Client: The target is the GGDEF domain of the Escherichia coli RNase E specificity factor CsrD: THGIVMMIRLPDFNMLSDTWGHSQVEEQFFTLTNLLSTFMMRYPGALLARYHRSDFAALLPHRTLKEAESIAGQLIKAVDTLPNNKMLDRDDMIHIGICAWRSGQDTEQVMEHAESATRNAGLQGGNSWAIYDD

The starting binder is a nanobody: DVQLVESGGGLVQPGGSLRLSCAASGRTSSIRGMGWFRQAPGKEREFIGAIIWSGGQAYYAVSEKGRFTISRDNSKNTLYLQMNSLRPEDTAVYYCAASLRPWAVFFPDLNDYWGQGTLVTVSS

The two are predicted to dock like this:
């Protein structure tokens, strides 16, 4: 089988927690979790899991990279409706890294590719996405 | 079953204001969120904003730039959309939607109920 992995990162989670207190950051994280969980219901067979402290990993079976661009765009539009933390002068709540996978591929490599794409998304400003390119 | 009926649409000049209403009837106790969408000719249905019942907070599409306000009355069966500083680009059919899951209201394909729509025309 084949599909898409999306890593969805809440940037600077530790710094935000230290600056604004754990409870405020956790409420933002909870809101994002609910939105993402509901969003994934649109895609049969999709799985969403927390990956490390500030990341989510979404597996989207039977989707292409082109479809993933549209999916990420729709997710960004929904996230843009959420309140930002104005006191840190940031306009980004998530960065999304996208890569393809297929059955038999090394899982650690796929996740490394997704993480690389996530960092590249972070260079763009705002809520953003990027695809892993060899 | 739930029925949603929008009202308040009409012709308004640029810069004007309109207040749209959406009355919900039937088995309304199961509703967890309600929202507003619009659709201009030849375009996809566009999210405007929504209220989730449990939190009471309104959420708005960024493109509205604070011109629109969504509110819910104390009777809890009516959702309002106050539109100010209207522009010709706001011309569209405005739809009310309701969902049985709180966060589903954001996504057109996940909403459970839709009204028939009310036309807003902004023209001089």

How does it sit on the target?

Consultant: It has no reliably predicted position. All structures and binding effects here are computed, not measured. Residues are numbered sequentially along each chain, without an antibody scheme.

Client: The first design combines R101->N and F106->L in CDR3, where neither old residue has contacts we can trust. Would that hurt predicted binding?

Consultant: No, it should help, actually. N101 lightly touches target T38 and M41, and L106 grazes target L35 and T81. Smaller side chains may let the loop settle, but neither replacement can be credited alone. Both carry forward.

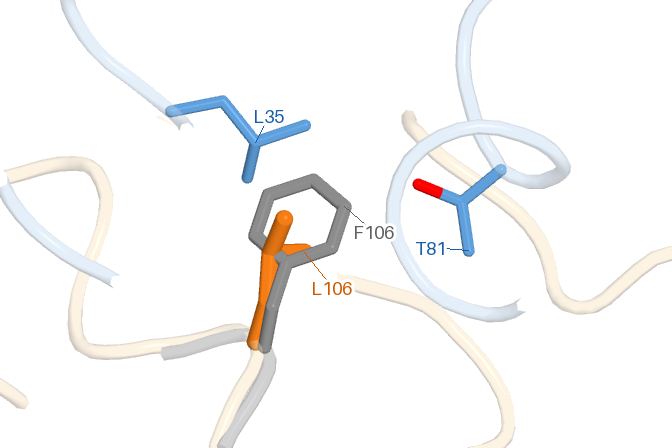
F106->L is shown with the old side chain gray, the new one orange, and target L35 and T81 blue. These views use one predicted model apiece and draw its polar contacts as dashes; the description keeps to bonds found in a majority of the models.

Client: G55 in CDR2 has no steady target contact. Is binding predicted to improve with G55->L?

Consultant: Yes, and this becomes the best design so far. L55 has no steady contact either, so the contacts don't explain the gain.

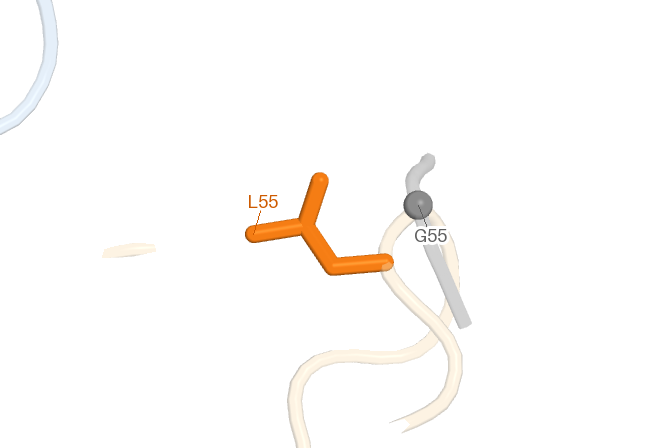
G55->L is shown with no target residue close enough to draw.

Client: F107 in CDR3 rests against target L35, F39, R42 and A78. Does F107->M leave predicted affinity intact?

Consultant: No, it drops sharply, and the binder can no longer be placed reliably. The flat ring probably fills this largely hydrophobic patch in a way flexible methionine cannot. F107 stays.

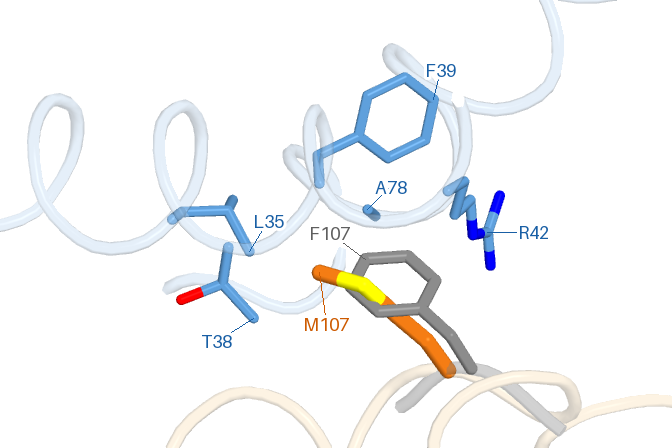
F107->M is shown with target L35, T38, F39, R42 and A78.

Client: In CDR3, W103 contacts target T31, N34, L35, T38 and L82, while D109 forms a salt bridge with target R42. Would W103->F with D109->W hurt?

Consultant: Yes, the pair is predicted to hurt badly, leaving no dependable pose. Shrinking the ring and removing the negative charge could both matter, but this design can't separate them.

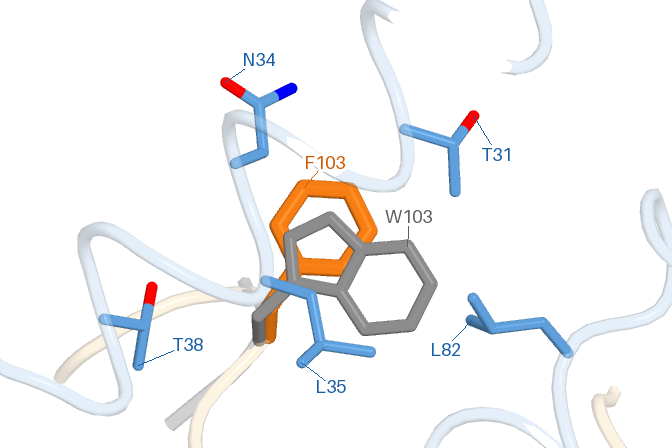
W103->F is shown with target T31, N34, L35, T38 and L82.

Client: Is binding expected to improve with just W103->L at that same patch?

Consultant: No, it's predicted to weaken. L103 keeps the other contacts but misses target T31. Binder Y59 also loses target T81 and L82, and binder K65 loses its hydrogen bond to the target's D80 backbone. The smaller side chain may shift how the whole binder sits.

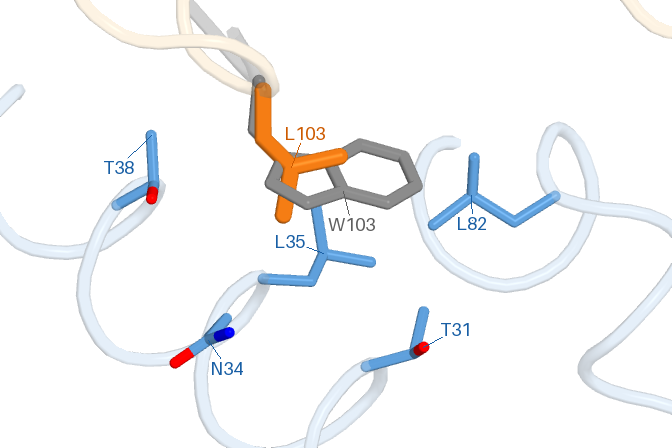
W103->L is shown with target T31, N34, L35, T38 and L82.

Client: Q57 in CDR2 just brushes target P83, as A104 in CDR3 does target T38. Does predicted affinity survive Q57->I with A104->T?

Consultant: No, it falls steeply, and the pose becomes uncertain. Both new side chains branch near the backbone and might crowd their loops, though either could be responsible.

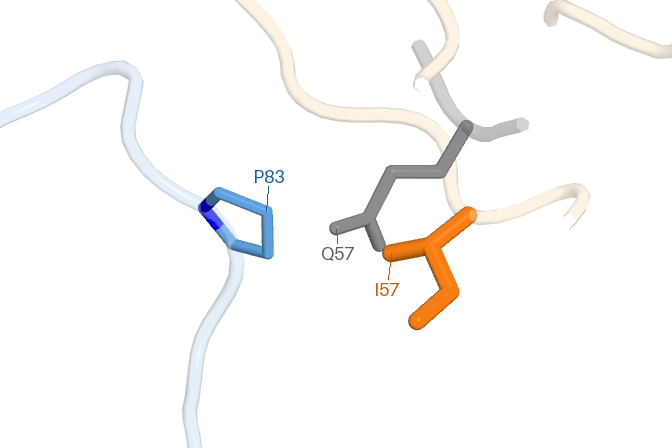
Q57->I is shown beside target P83.

Client: Binder N101 lightly touches target T38 and M41. Would N101->L hurt?

Consultant: No, the prediction shows no real effect. L101 lies against target M41 but leaves T38, perhaps an even trade of polar for hydrophobic contact. N101 stays.

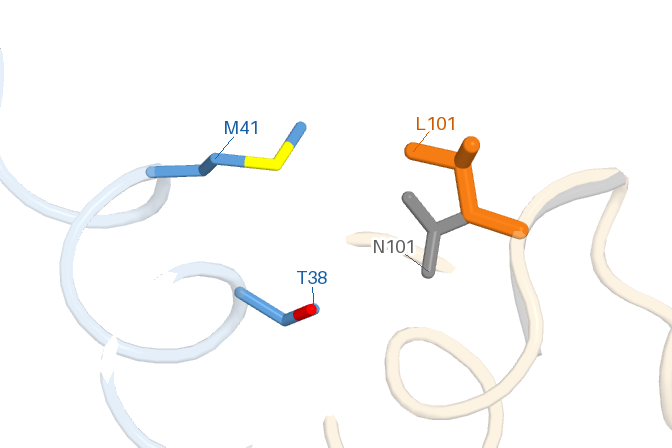
N101->L is shown with target T38 and M41.

Client: Is binding predicted to be better with N101->Y, beside those same two residues?

Consultant: No, worse. Y101 also meets target M41, but binder K65 loses its hydrogen bond to target D80. The bulky ring may nudge the binder out of position.

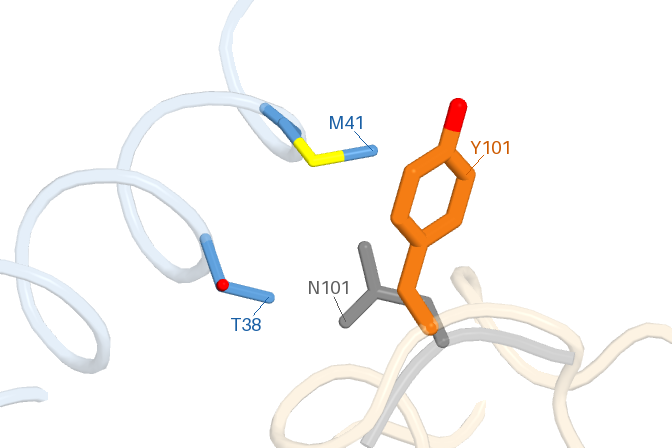
N101->Y is shown with target T38 and M41.

Client: Binder W103 reaches from the target's T31 helix to L82. Does W103->F alone leave modelled affinity intact?

Consultant: No, it drops. F103 loses target L82, while binder Y59 and K65 lose target T81 and D80, respectively. Shorter reach is a plausible cause here. The version that included D109->W fares far worse, suggesting that replacement adds harm of its own.

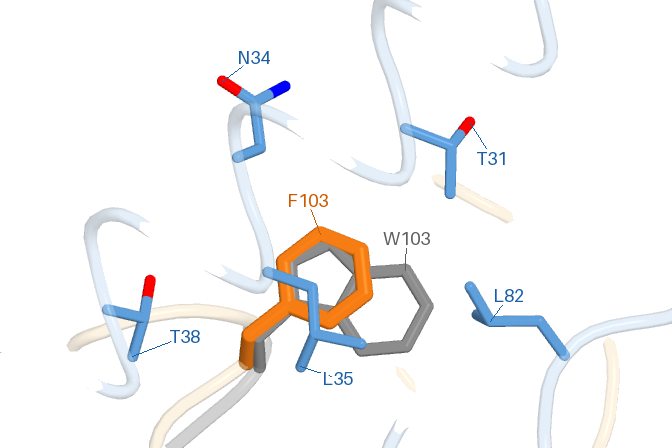
W103->F is shown with target T31, N34, L35, T38 and L82.

Client: Would N101->H hurt, given asparagine's light contact with target T38 and M41?

Consultant: Yes, it's predicted to hurt. H101 holds no steady contact, although binder Q57 settles against target P83. Since leucine is tolerated and tyrosine isn't, rings seem to suit this spot poorly.

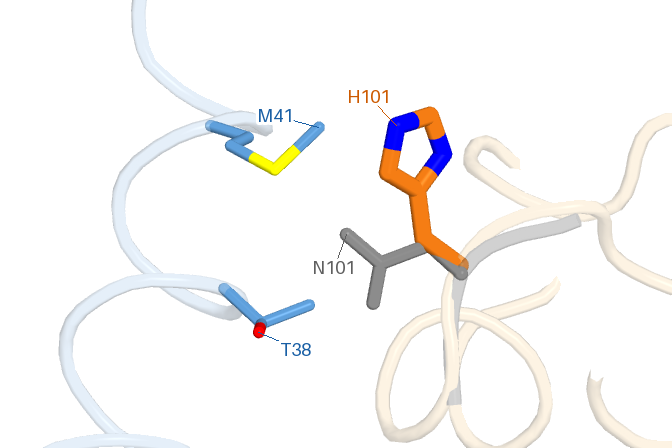
N101->H is shown with target T38 and M41.

Client: Back at the binder residues that graze target P83 and T38, is binding expected to improve with Q57->W and A104->N?

Consultant: No, it's predicted to be far worse, with no trustworthy pose. Both pairs tried here enlarge binder A104, so space there may be tight, but neither isolates that replacement.

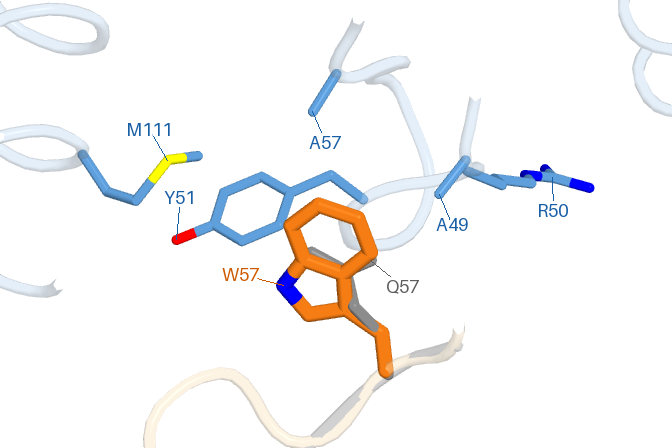
Q57->W is shown with the old binder laid onto the new pose, near target A49, R50, Y51, A57 and M111.

Client: N111 in CDR3 makes no lasting target contact. Does N111->V leave predicted affinity intact?

Consultant: It actually increases, making this the best design so far. V111 makes no lasting contact either. An effect on loop shape is possible, but the contacts give no explanation.

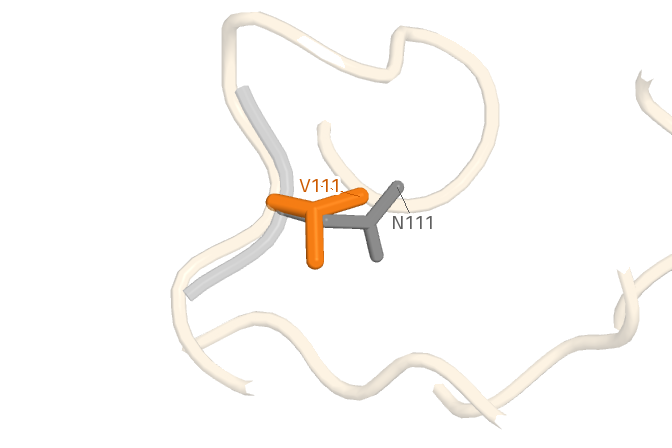
N111->V is shown with no target residue close enough to draw.

Client: R32 in CDR1 also lacks a steady partner. Would reversing its charge with R32->E hurt?

Consultant: No, binding is expected to stay about the same. E32 finds no partner either. Binder Y59 loses target T81, and binder N101 and L110 lose their hydrogen bond and packing with target T38, at no apparent cost. R32 stays.

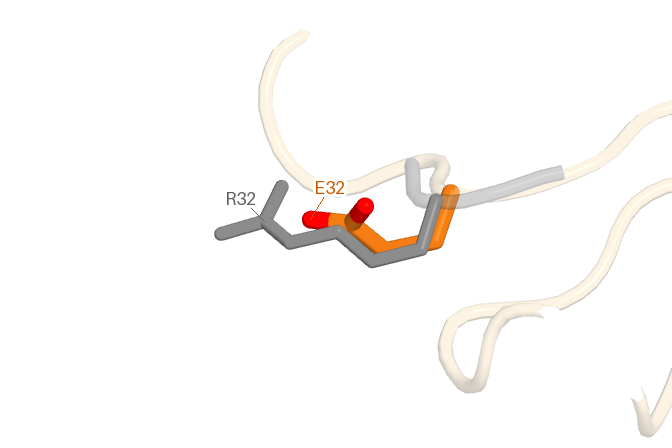
R32->E is shown with no target residue close enough to draw.

Client: With V111 in place, binder W103 still spans target T31, N34, L35, T38 and L82. Is predicted binding better with W103->L now?

Consultant: No, worse. L103 misses target T31 and L82, and binder Y59 loses target T81, although binder Q57 gains packing against target P83. Leucine again seems too small.

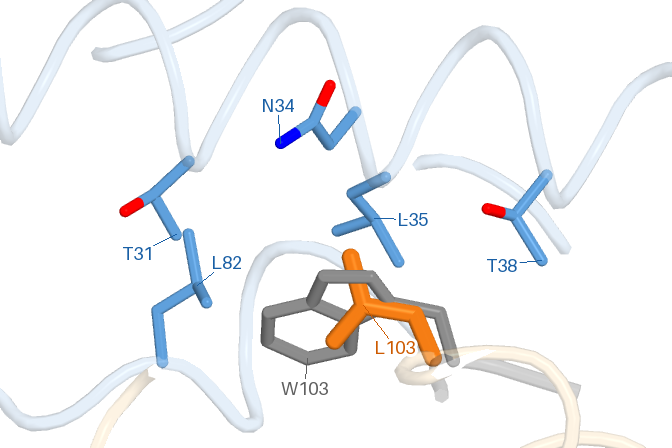
W103->L is shown with target T31, N34, L35, T38 and L82.

Client: Y59 in CDR2 lies against target T81, L82 and P83, where a helix runs into a loop. Does Y59->F preserve predicted affinity?

Consultant: No, it drops. F59 keeps target T81 and P83 but loses L82, while binder Q57 packs against target P83. Without its hydroxyl, the ring may sit differently.

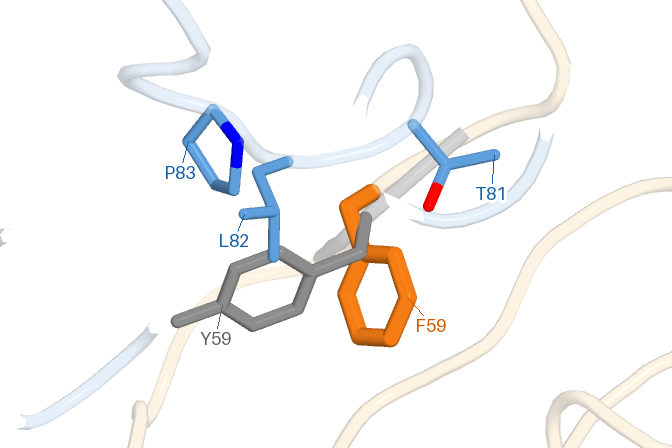
Y59->F is shown with target T81, L82 and P83.

Client: Would W103->F hurt in this V111 design, where the tryptophan bridges the target's T31 helix and L82?

Consultant: Yes, it's predicted to hurt. F103 keeps target N34, L35 and T38 but loses T31 and L82. Binder Q57 gains target P83, which apparently doesn't compensate here.

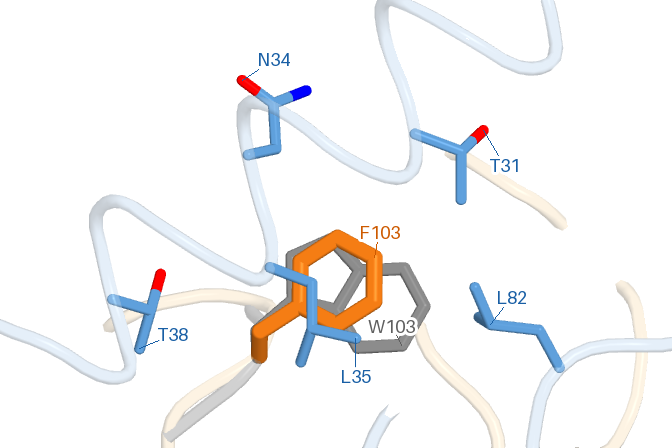
W103->F is shown with target T31, N34, L35, T38 and L82.

Client: Returning to the tyrosine against target T81, L82 and P83, is binding predicted to be better with Y59->L?

Consultant: Yes, better, and this is now the best design so far. L59 keeps those contacts, and binder Q57 gains target P83. That gain also accompanies phenylalanine, so the likelier explanation is that branched, hydrophobic leucine fits this surface better while still reaching target L82.

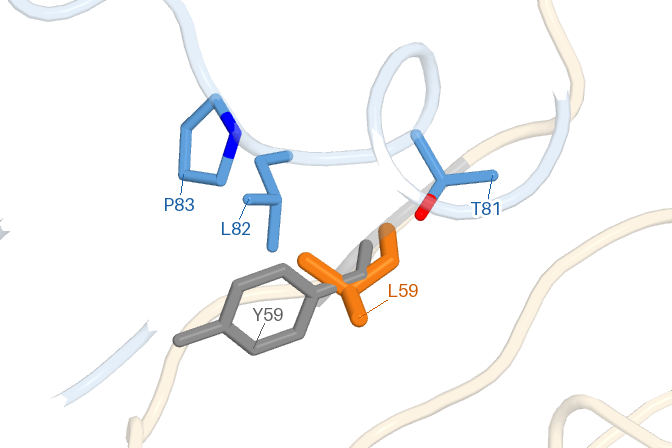
Y59->L is shown with target T81, L82 and P83.

Client: Alongside L59, binder W103 has the same partners as before. Does W103->F leave predicted affinity intact?

Consultant: Yes, it's about the same. F103 again loses target T31 and L82, so its contacts don't explain the tolerance. Perhaps binder L59 secures the target's L82 region well enough to compensate. W103 stays.

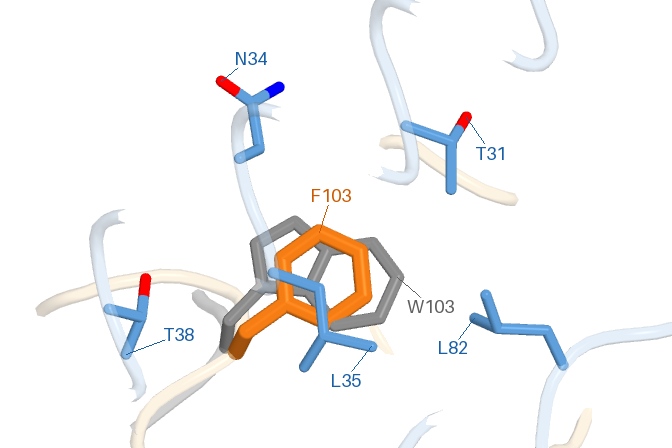
W103->F is shown with target T31, N34, L35, T38 and L82.

Client: And would W103->H hurt, on that same patch from target T31 to L82?

Consultant: Yes, it's predicted to hurt severely, and the binder has no reliable placement. Histidine is probably too small and polar to cover target L35 and its neighbours.

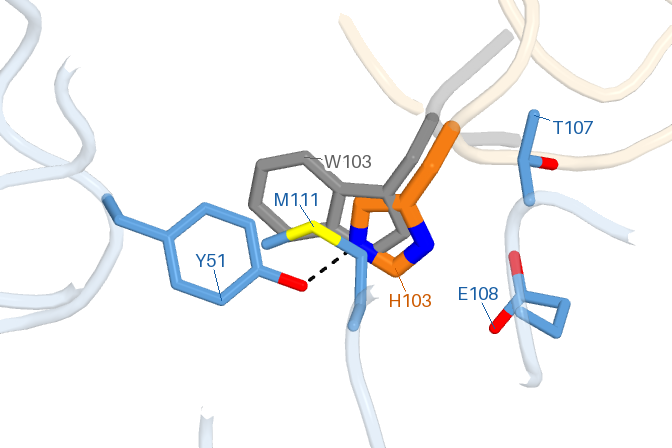
W103->H is shown with the old binder laid onto the new pose, near target Y51, T107, E108 and M111.

Client: Which design is best overall?

Consultant: The one carrying G55->L, Y59->L, R101->N, F106->L and N111->V: DVQLVESGGGLVQPGGSLRLSCAASGRTSSIRGMGWFRQAPGKEREFIGAIIWSLGQALYAVSEKGRFTISRDNSKNTLYLQMNSLRPEDTAVYYCAASLNPWAVLFPDLVDYWGQGTLVTVSS

It is predicted to bind far better than the start, with a confidently modelled interface.

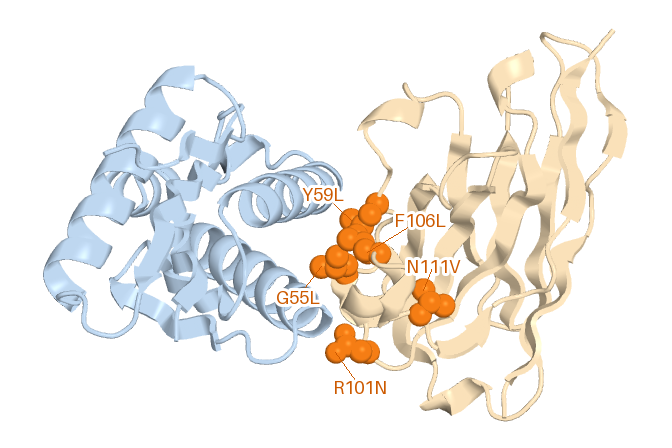
The final complex is shown with the target pale blue, the binder pale orange, and side chains that differ from the start as orange spheres.

Client: So what does this target want from a binder?

Consultant: The predictions favor hydrophobic coverage of a mostly helical site, supported by polar contacts. In CDR3, that means tryptophan at 103 across target T31, N34, L35, T38 and L82, and phenylalanine at 107 against target L35, T38, F39, R42 and A78. Acidic D109 pairs with target R42, L110 packs against target T38 and R42, and N101 hydrogen-bonds to target T38, though leucine does about as well there.

Around target T81, L82 and P83, they favor leucine at binder position 59 over either aromatic residue. Nearby, binder Q57 meets target P83, and framework F47 and V62 meet target T81 and D80. Binder L55 and V111 are favored without steady contact.

In the binder, avoid methionine at 107, tyrosine or histidine at 101, and leucine or histidine at 103, where phenylalanine is tolerated only alongside L59. Replacing D109, Q57 or A104 also looks risky, though that evidence comes only from paired replacements.